# A nanobody against a cupin mannose-6-phosphate isomerase

The surface covered by this nanobody combined a glycine-rich loop, a largely hydrophobic helical patch, and the helix and tail at the C-terminus. It belonged to a cupin-superfamily mannose-6-phosphate isomerase from Saccharopolyspora. Nothing here was measured in an experiment; both structures and binding effects were computed.

Target sequence: MTARAVVVHAGDAEIIQAGTTQTLLADSSATGGVTGANLISIPAGGDGAHPHVHEKSAEVFYVLDGAMEILLDDRIETVGKGGFVVVPPGVPHAFAATADSAVEIFIYIAPGVDRFDFFRLLQRITRGEEPESALEDVQDRYDVHFTTSPVWDAAGRR

Starting nanobody, numbered sequentially along its chain: QVQLQESGGGLVQAGDSLRLSCTTSGSTFSKLDMGWFRQAPGEEREFGASITSGGKTEYADSVKGRFTISRDNAKNTVYLQMNSLKAEDTAVYYCAAKPSSLLPYGGRYKYWGQGTQVTVSS

Here is the predicted structure of the unmutated complex.
């Protein structure tokens, strides 16, 4: 396959609404399998992904604005604007906006996994068009393996 | 809006048993995941036990085999049966709830009770 450069200008990306706002930049197939990238915006006090593991990809978080709380294995960090996190494959993680501030995060995975259909599924579920049980059947396909975290659960807020 | 009310705390001796109850209001209890958490003075709040809307349970290692979480959907109540209590179990125990969901944004407990004191003396 001949690789092509990928360009997404401001305002041109597909937007997904599923409790959070996802801006879809480049899926794995668009990059020849080497990467995937999206943005996520989470309102103040809102949750992002609950605890999960990726078996194939490292996941990179770069905070563009605000601050996030992120579970990394068995600890929680607060990471503000300009902060950078790499989550290797196999490491449990979860993230959320802080209680006081929305957050905007650039997310990058390597190697890539086609995952934009997963985000589109989340939107359909949020709209009542698909049952939540559809998420149980796709974890291997999208390399998103949900788990639990006592540390994350104990840090829940009002 | 979900409101939670704990009861059943008190002073007991090491080796005793105690049963905590938590009654919910303001939402459909059968659609909630429930948990018990505890906080000793000067420590971070820690997970004790949880039970999903479907009845699946999890326990912290420190209480596994001694504590049992259960729910009664007809009474909108979750229970924590605490057996073989130890001094290290002394804490304020909090009931917590979250909507059952597999969606990313539904991961943390967001409704919390006021807590009930459990004190275990030697």
């Amino acid at each position: 396959m001949t690789a092509r450069a990928v360009v997404v200008h401001a305002g041109d990306a597909e937007i997904i609404q599923a409790g959070t706002t996802q801006t879809l930049l480049a899926d794995s197939s668009a990059t020849g399998g080497v990467t995937g990238a999206n943005l996520i915006s989470i309102p103040a006090g809102g949750d992002g992904a609950h605890p999960h593991v990726h078996e194939k990809s490292a996941e990179v978080f770069y905070v563009l604005d605000g601050a996030m709380e992120i579970l990394l294995d068995d600890r929680i960090e607060t990471v503000g604007k300009g902060g950078f996190v790499v989550v290797p494959p196999g490491v449990p993680h979860a993230f959320a906006a802080t209680a006081d501030s929305a957050v905007e995060i650039f997310i990058y995975i390597a190697p890539g996994v086609d995952r934009f259909d997963f985000f589109r599924l989340l939107q359909r579920i949020t709209r009542g068009e698909e049952p939540e049980s559809a998420l149980e059947d796709v974890q291997d396909r999208y390399d998103v393996h949900f788990t639990t975290s006592p540390v994350w659960d104990a840090a829940g807020r009002r | 809006q979900v409101q939670l009310q704990e009861s059943g705390g008190g002073l007991v001796q090491a080796g005793d048993s105690l049963r905590l109850s938590c009654t919910t209001s303001g939402s459909t209890f059968s659609k909630l995941d429930m948990g018990w958490f505890r906080q000793a003075p000067g420590e971070e709040r820690e997970f004790g036990a949880s039970i999903t809307s479907g009845g699946k349970t999890e326990y912290a290692d420190s209480v596994k085999g001694r504590f049992t979480i259960s729910r009664d959907n007809a009474k909108n109540t979750v229970y924590l049966q605490m057996n073989s209590l130890k001094a290290e179990d002394t804490a304020v125990y909090y009931c917590a709830a979250k909507p059952s969901s597999l969606l990313p944004y539904g991961g943390r407990y967001k409704y919390w009770g006021q807590g009930t004191q459990v004190t275990v003396s030697s």

In the starting model, binder CDR3 residues S101 to P104 lay across target H50, L122, I125, E132 and L135, while binder R108 and Y109 met target D47, E69 and the C-terminal region. Framework residues F37, R45, F47 and W112 also covered that region, and E58 of CDR2 reached target T148. Each variant was compared with the baseline, the best design up to that point.

## CDR3 at the acidic site and the tail

S101Q/R108N changed two CDR3 residues. Binder S101 had hydrogen-bonded to target E132. Binder R108 had formed salt bridges with target D47 and E69, rested against W152 and G156, and hydrogen-bonded to the A155 backbone, with the like charge of target R157 nearby. With these swaps, the binder was expected to bind far less tightly, and the starting design stayed. No reliable complex emerged. Asparagine is short and neutral, so lost charge pairing was a likely cause, though the swaps were not separated.

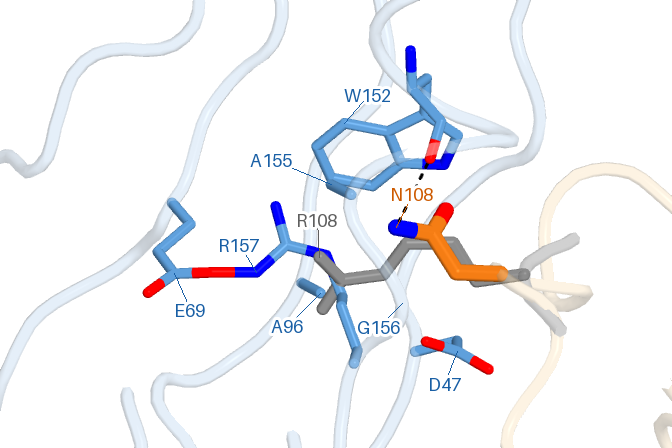
R108N with target D47, E69, A96, W152, A155, G156 and R157, showing the old side chain in gray, the new one in orange and target residues in blue. These views use one predicted model apiece and draw its polar contacts as dashes; some don't hold up in repeat predictions, and the text doesn't count them.

K110R replaced a CDR3 lysine that only grazed target R157 and R158. With it in place, predicted binding improved, and this variant became the baseline. The arginine brushed the same residues along with target G45, G46 and D47, while binder W112 lost its packing against target R158. Longer reach toward the acidic D47 may have helped, but such faint contacts did not clearly explain the gain.

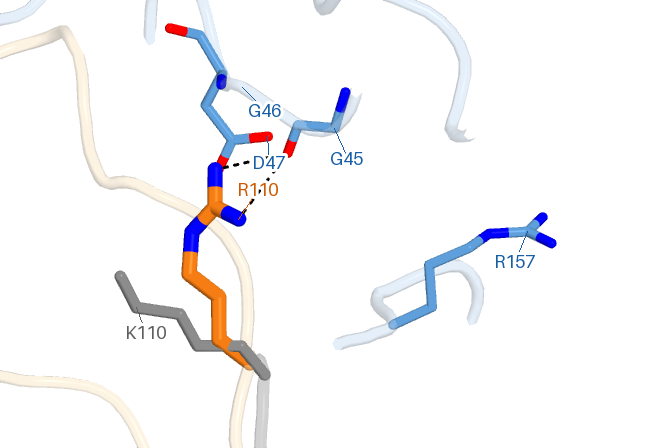
K110R with target G45, G46, D47 and R157.

## The acidic site and its surroundings

In Y105P/R108L, the binder's old tyrosine had lain against target A18 and G19, and its arginine had paired with target D47 and E69. For this variant, the model expected binding to fall steeply, so the K110R baseline was kept. The binder could not be placed with confidence. Leucine cannot form salt bridges, and proline may also have constrained the loop.

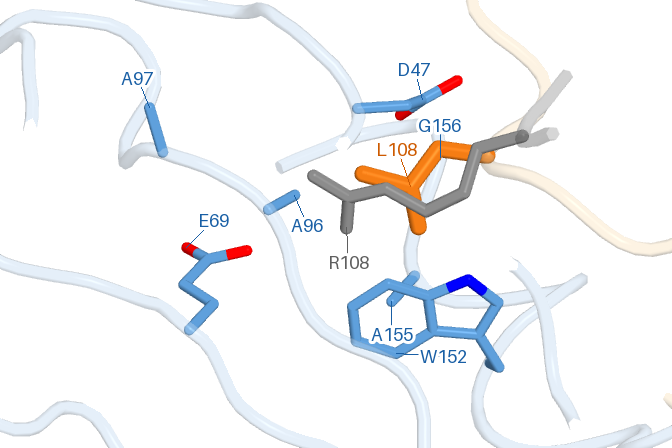
R108L with target D47, E69, W152 and neighboring residues.

P104Y/R108E reversed the charge facing target D47 and E69. It also replaced a binder proline that contacted target L122 and F146 and shared a backbone hydrogen bond with H50. The variant behaved in the prediction as a severely compromised binder and was dropped. Its pose was uncertain. Glutamate would probably be repelled by the two acids, and tyrosine might not fit the space occupied by proline.

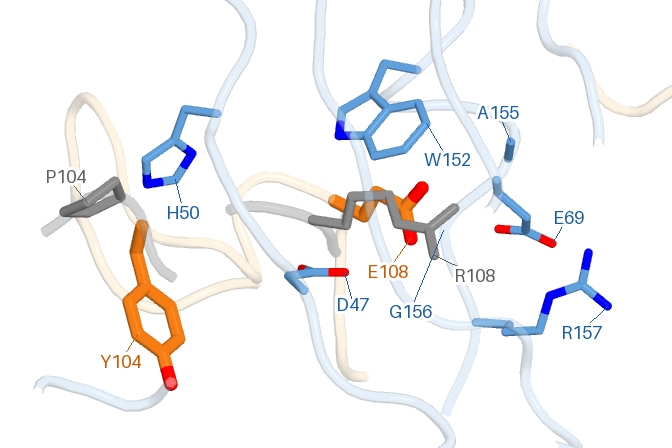
P104Y/R108E laid onto the earlier pose, with target D47, H50, E69, W152 and neighbors.

S101R/R108L put arginine in place of the serine bonded to target E132, and leucine in place of the arginine at D47 and E69. By prediction, the pair probably impaired binding greatly, and it was not kept. No dependable pose was found. The binder's net charge was unchanged, which suggested that the location of a positive group mattered more than the total.

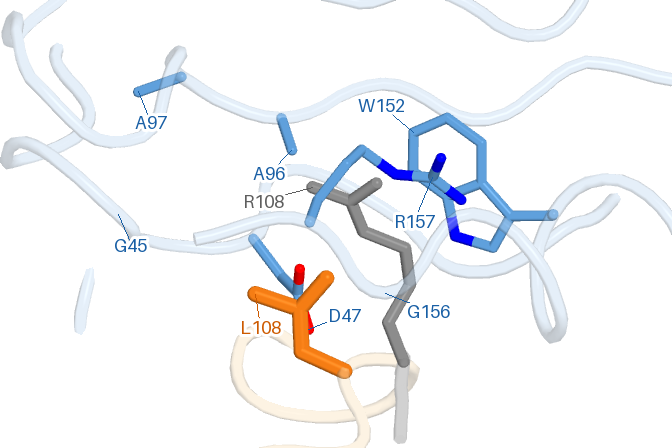
R108L with target G45, D47, A96, A97, W152, G156 and R157.

E58D/R108G shortened the CDR2 glutamate that hydrogen-bonded to target T148 and removed the salt-bridging side chain of binder R108. Its computed effect was to weaken binding sharply, leaving the baseline as it was. The new contacts could not be assigned. Glycine would leave the space beside target W152 empty, and aspartate might fall short of T148.

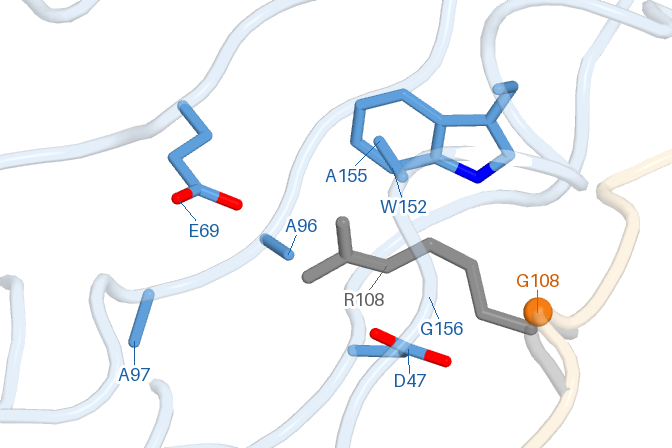
R108G laid onto the earlier pose, with target D47, E69, W152 and neighbors.

R108L alone exchanged the arginine lying against target D47, E69 and W152 for a hydrophobic residue. With this swap, the binder was expected to bind much less tightly, and it was discarded. No trustworthy pose remained. Leucine apparently could not replace the reach, charge and hydrogen bonding of arginine. Because this swap sufficed for a large loss, the earlier pairs containing it said little about Y105P or S101R.

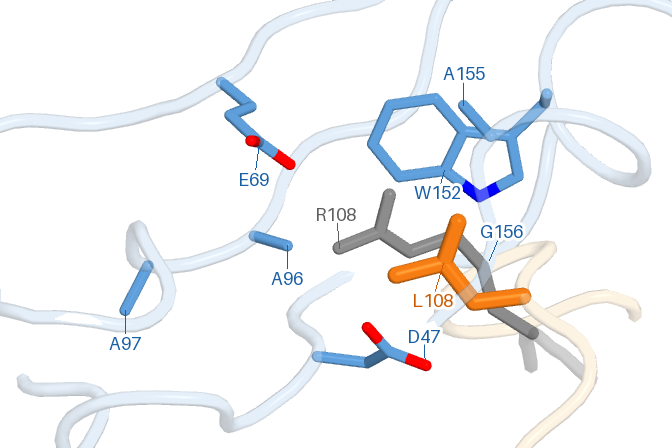
R108L laid onto the earlier pose, with target D47, E69, W152 and neighbors.

## The helical patch and the C-terminal helix

S101P/L102P altered the stretch of CDR3 facing the helical patch. Binder S101 and the L102 backbone had hydrogen-bonded to target E132, and the leucine had nestled against E132 and L135. With both prolines in place, modelled binding was far worse, and neither was retained. The model gave no clear arrangement. Proline lacks a backbone NH and restricts the chain, so the pair plausibly disrupted both hydrogen bonding and loop shape.

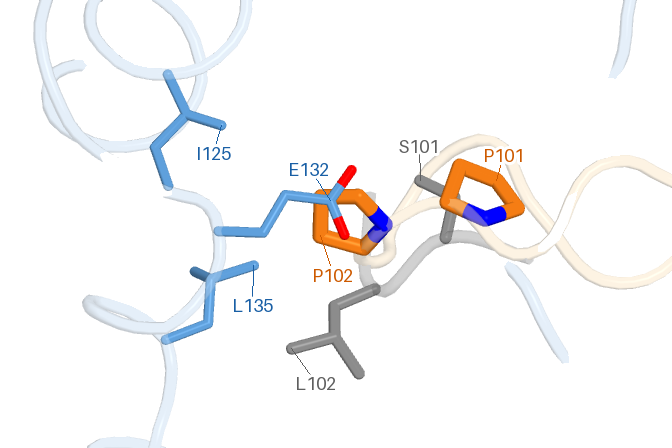
S101P/L102P laid onto the earlier pose, with target I125, E132 and L135.

K98S shortened a lysine near the start of CDR3 that made only glancing contact with target D153. For this swap, the model expected binding to fall a long way, and the lysine stayed. No convincing complex was obtained, and the old contact hardly explained so large a loss. The lysine may have supported the loop's shape or attracted D153 from a distance.

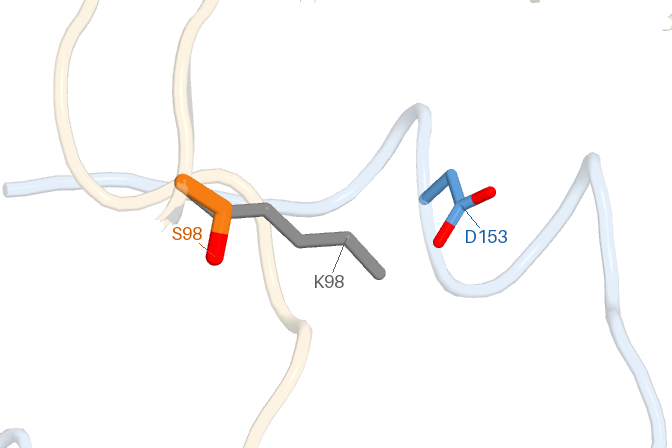
K98S laid onto the earlier pose, with target D153.

L103E/R108Y replaced a binder leucine that leaned on target I125 and E132 and bonded through its backbone to H50, along with the arginine paired with D47 and E69. The variant was modelled as a much poorer binder and was set aside. Its placement was unresolved. Glutamate would bring negative charge next to target E132, while tyrosine would leave the acidic site without its partner; either could have contributed.

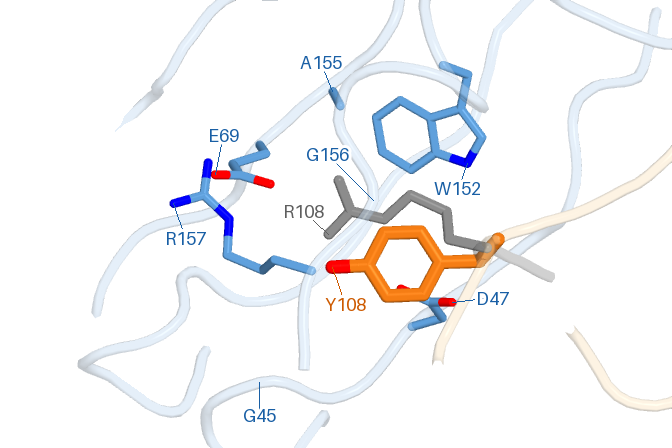
R108Y laid onto the earlier pose, with target D47, E69, W152 and neighbors.

## Around the glycine-rich loop

Y105S/Y109H changed two CDR3 tyrosines. Binder Y105 had covered target A18 and G19, while Y109 had sat against target D153 and shared a backbone hydrogen bond with R157. The pair probably impaired binding heavily, according to the model, and was not carried forward.

The pose shifted, leaving binder S105 just brushing target D47 and binder H109 just brushing target G45. Binder R45 lost its hydrogen bonds to the backbone of target A154 and G156, and binder R108 lost its salt bridge to D47. One or both tyrosines seemed to have helped seat the wider interface.

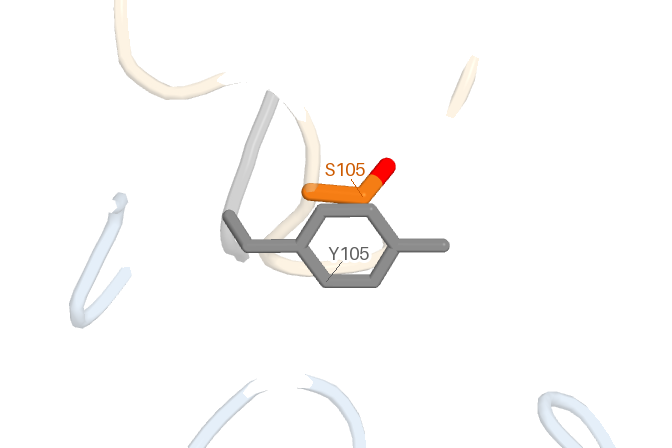
Y105S with the old binder laid onto the new pose and no target residue close enough to draw.

R108I placed a branched hydrophobic side chain where arginine had bridged to target D47 and E69. Its predicted effect was to weaken binding greatly, so the baseline held. The variant had no well-defined pose. As with leucine, the likely reason was that a nonpolar side chain could not satisfy the acids or the backbone of target A155.

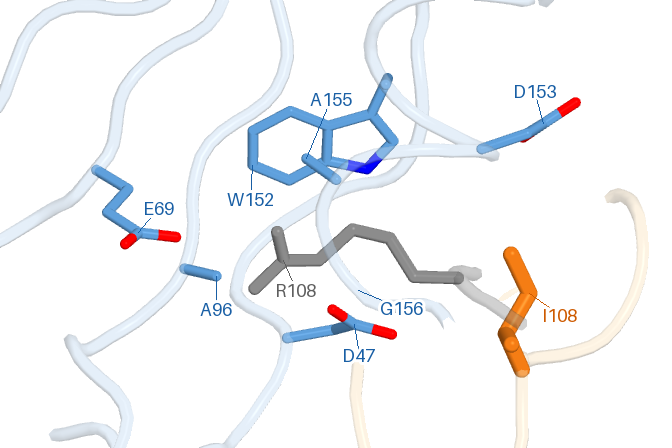
R108I with target D47, E69, A96, W152, D153, A155 and G156.

L102Y/G107D enlarged the binder leucine that met target E132 and L135, and added an acid at a glycine that skimmed target D47 and H50. With these swaps, the binder was expected to bind far less tightly, and both were dropped. No pose could be trusted. Crowding by tyrosine and repulsion between the new aspartate and target D47 were both plausible causes.

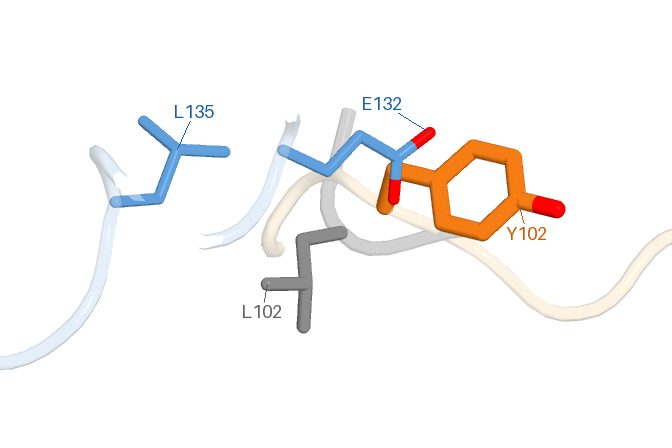
L102Y laid onto the earlier pose, with target E132 and L135.

Y105N/R110H replaced the binder tyrosine over target A18 and G19 and the arginine loosely touching target G45 to D47, R157 and R158. With this pair in place, the binder plausibly bound better in the model, and it became the baseline.

Binder H110 hydrogen-bonded to target D47 and the R157 backbone and lay against R158, whereas binder N105 only grazed D47. Elsewhere, the binder's S101 backbone gained a hydrogen bond to target H50, and L102 reached target F146. The histidine contacts offered one explanation and a resettled loop another, but neither swap was tested alone.

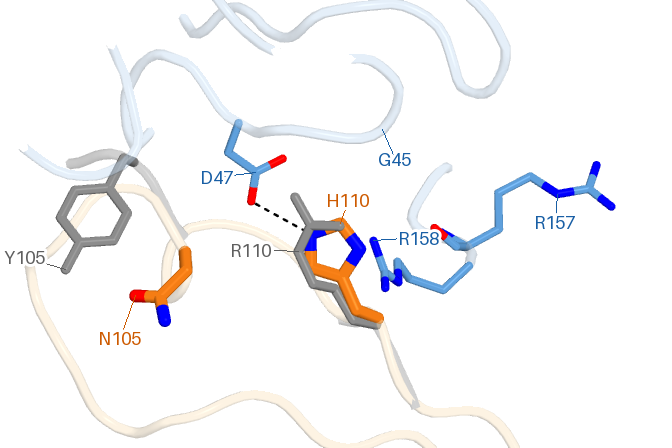
Y105N/R110H with target G45, D47, R157 and R158, the old binder laid onto the new pose.

G107S/H110R added a small polar side chain at the binder glycine, whose backbone by then bonded to target H50. It also returned arginine to the position where histidine had engaged target D47, R157 and R158. For this pair, the model expected binding to rise, and the variant became the baseline.

Binder S107 fitted against target D47 and hydrogen-bonded to W152 and the A49 backbone, while binder R110 kept only light contact with R157 and R158. Binder L102 gained packing against target H50 and P104 against G48, although binder L103 lost its backbone bond to H50. The serine's contacts may have outweighed those given up by histidine, but the two effects were not isolated.

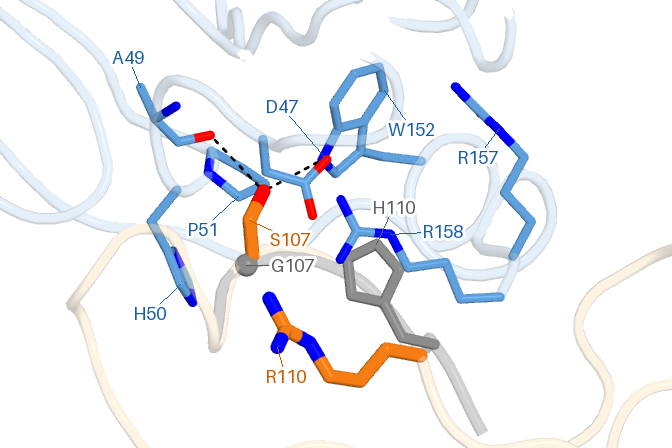
G107S/H110R with target D47, A49, H50, P51, W152, R157 and R158.

## The whole interface

The best design carried Y105N/G107S/K110R relative to the start. It was predicted to bind far better than the starting nanobody, with a confidently modelled interface.

Final sequence: QVQLQESGGGLVQAGDSLRLSCTTSGSTFSKLDMGWFRQAPGEEREFGASITSGGKTEYADSVKGRFTISRDNAKNTVYLQMNSLKAEDTAVYYCAAKPSSLLPNGSRYRYWGQGTQVTVSS

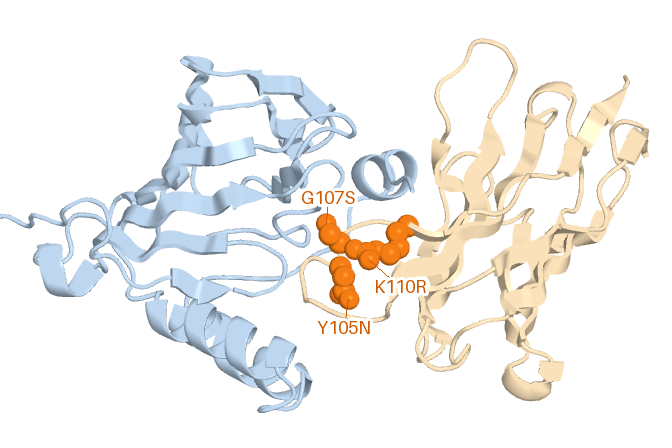
The final complex, with the target in pale blue, the binder in pale orange and side chains that differ from the start as orange spheres.

The predictions most clearly favored arginine at binder position 108, where a long, positive side chain could pair with target D47 and E69 while lying against W152. Every variant lacking it fared far worse, although only leucine and isoleucine were tried alone. Lysine was also favored over serine at binder position 98, despite its slight contact.

Around that anchor, the preferred design kept hydrophobic L102 and L103 against target I125, L135 and F146, with P104 beside G48 and Y109 against D153. It retained polar S101 and E58 as hydrogen-bond partners for target E132 and T148. Framework F37, R45, F47 and W112 covered the target's C-terminal region but were never varied.

Room for improvement lay along the glycine-rich loop and the tail, where the favored combination was binder N105, a small neutral hydrogen-bonding serine at 107, and R110. Histidine at 110 also appeared in an improved variant. On the weaker evidence of paired swaps, the predictions argued against prolines at 101 and 102, against a bulky 102 combined with an acidic 107, and against shrinking both tyrosines at 105 and 109 together.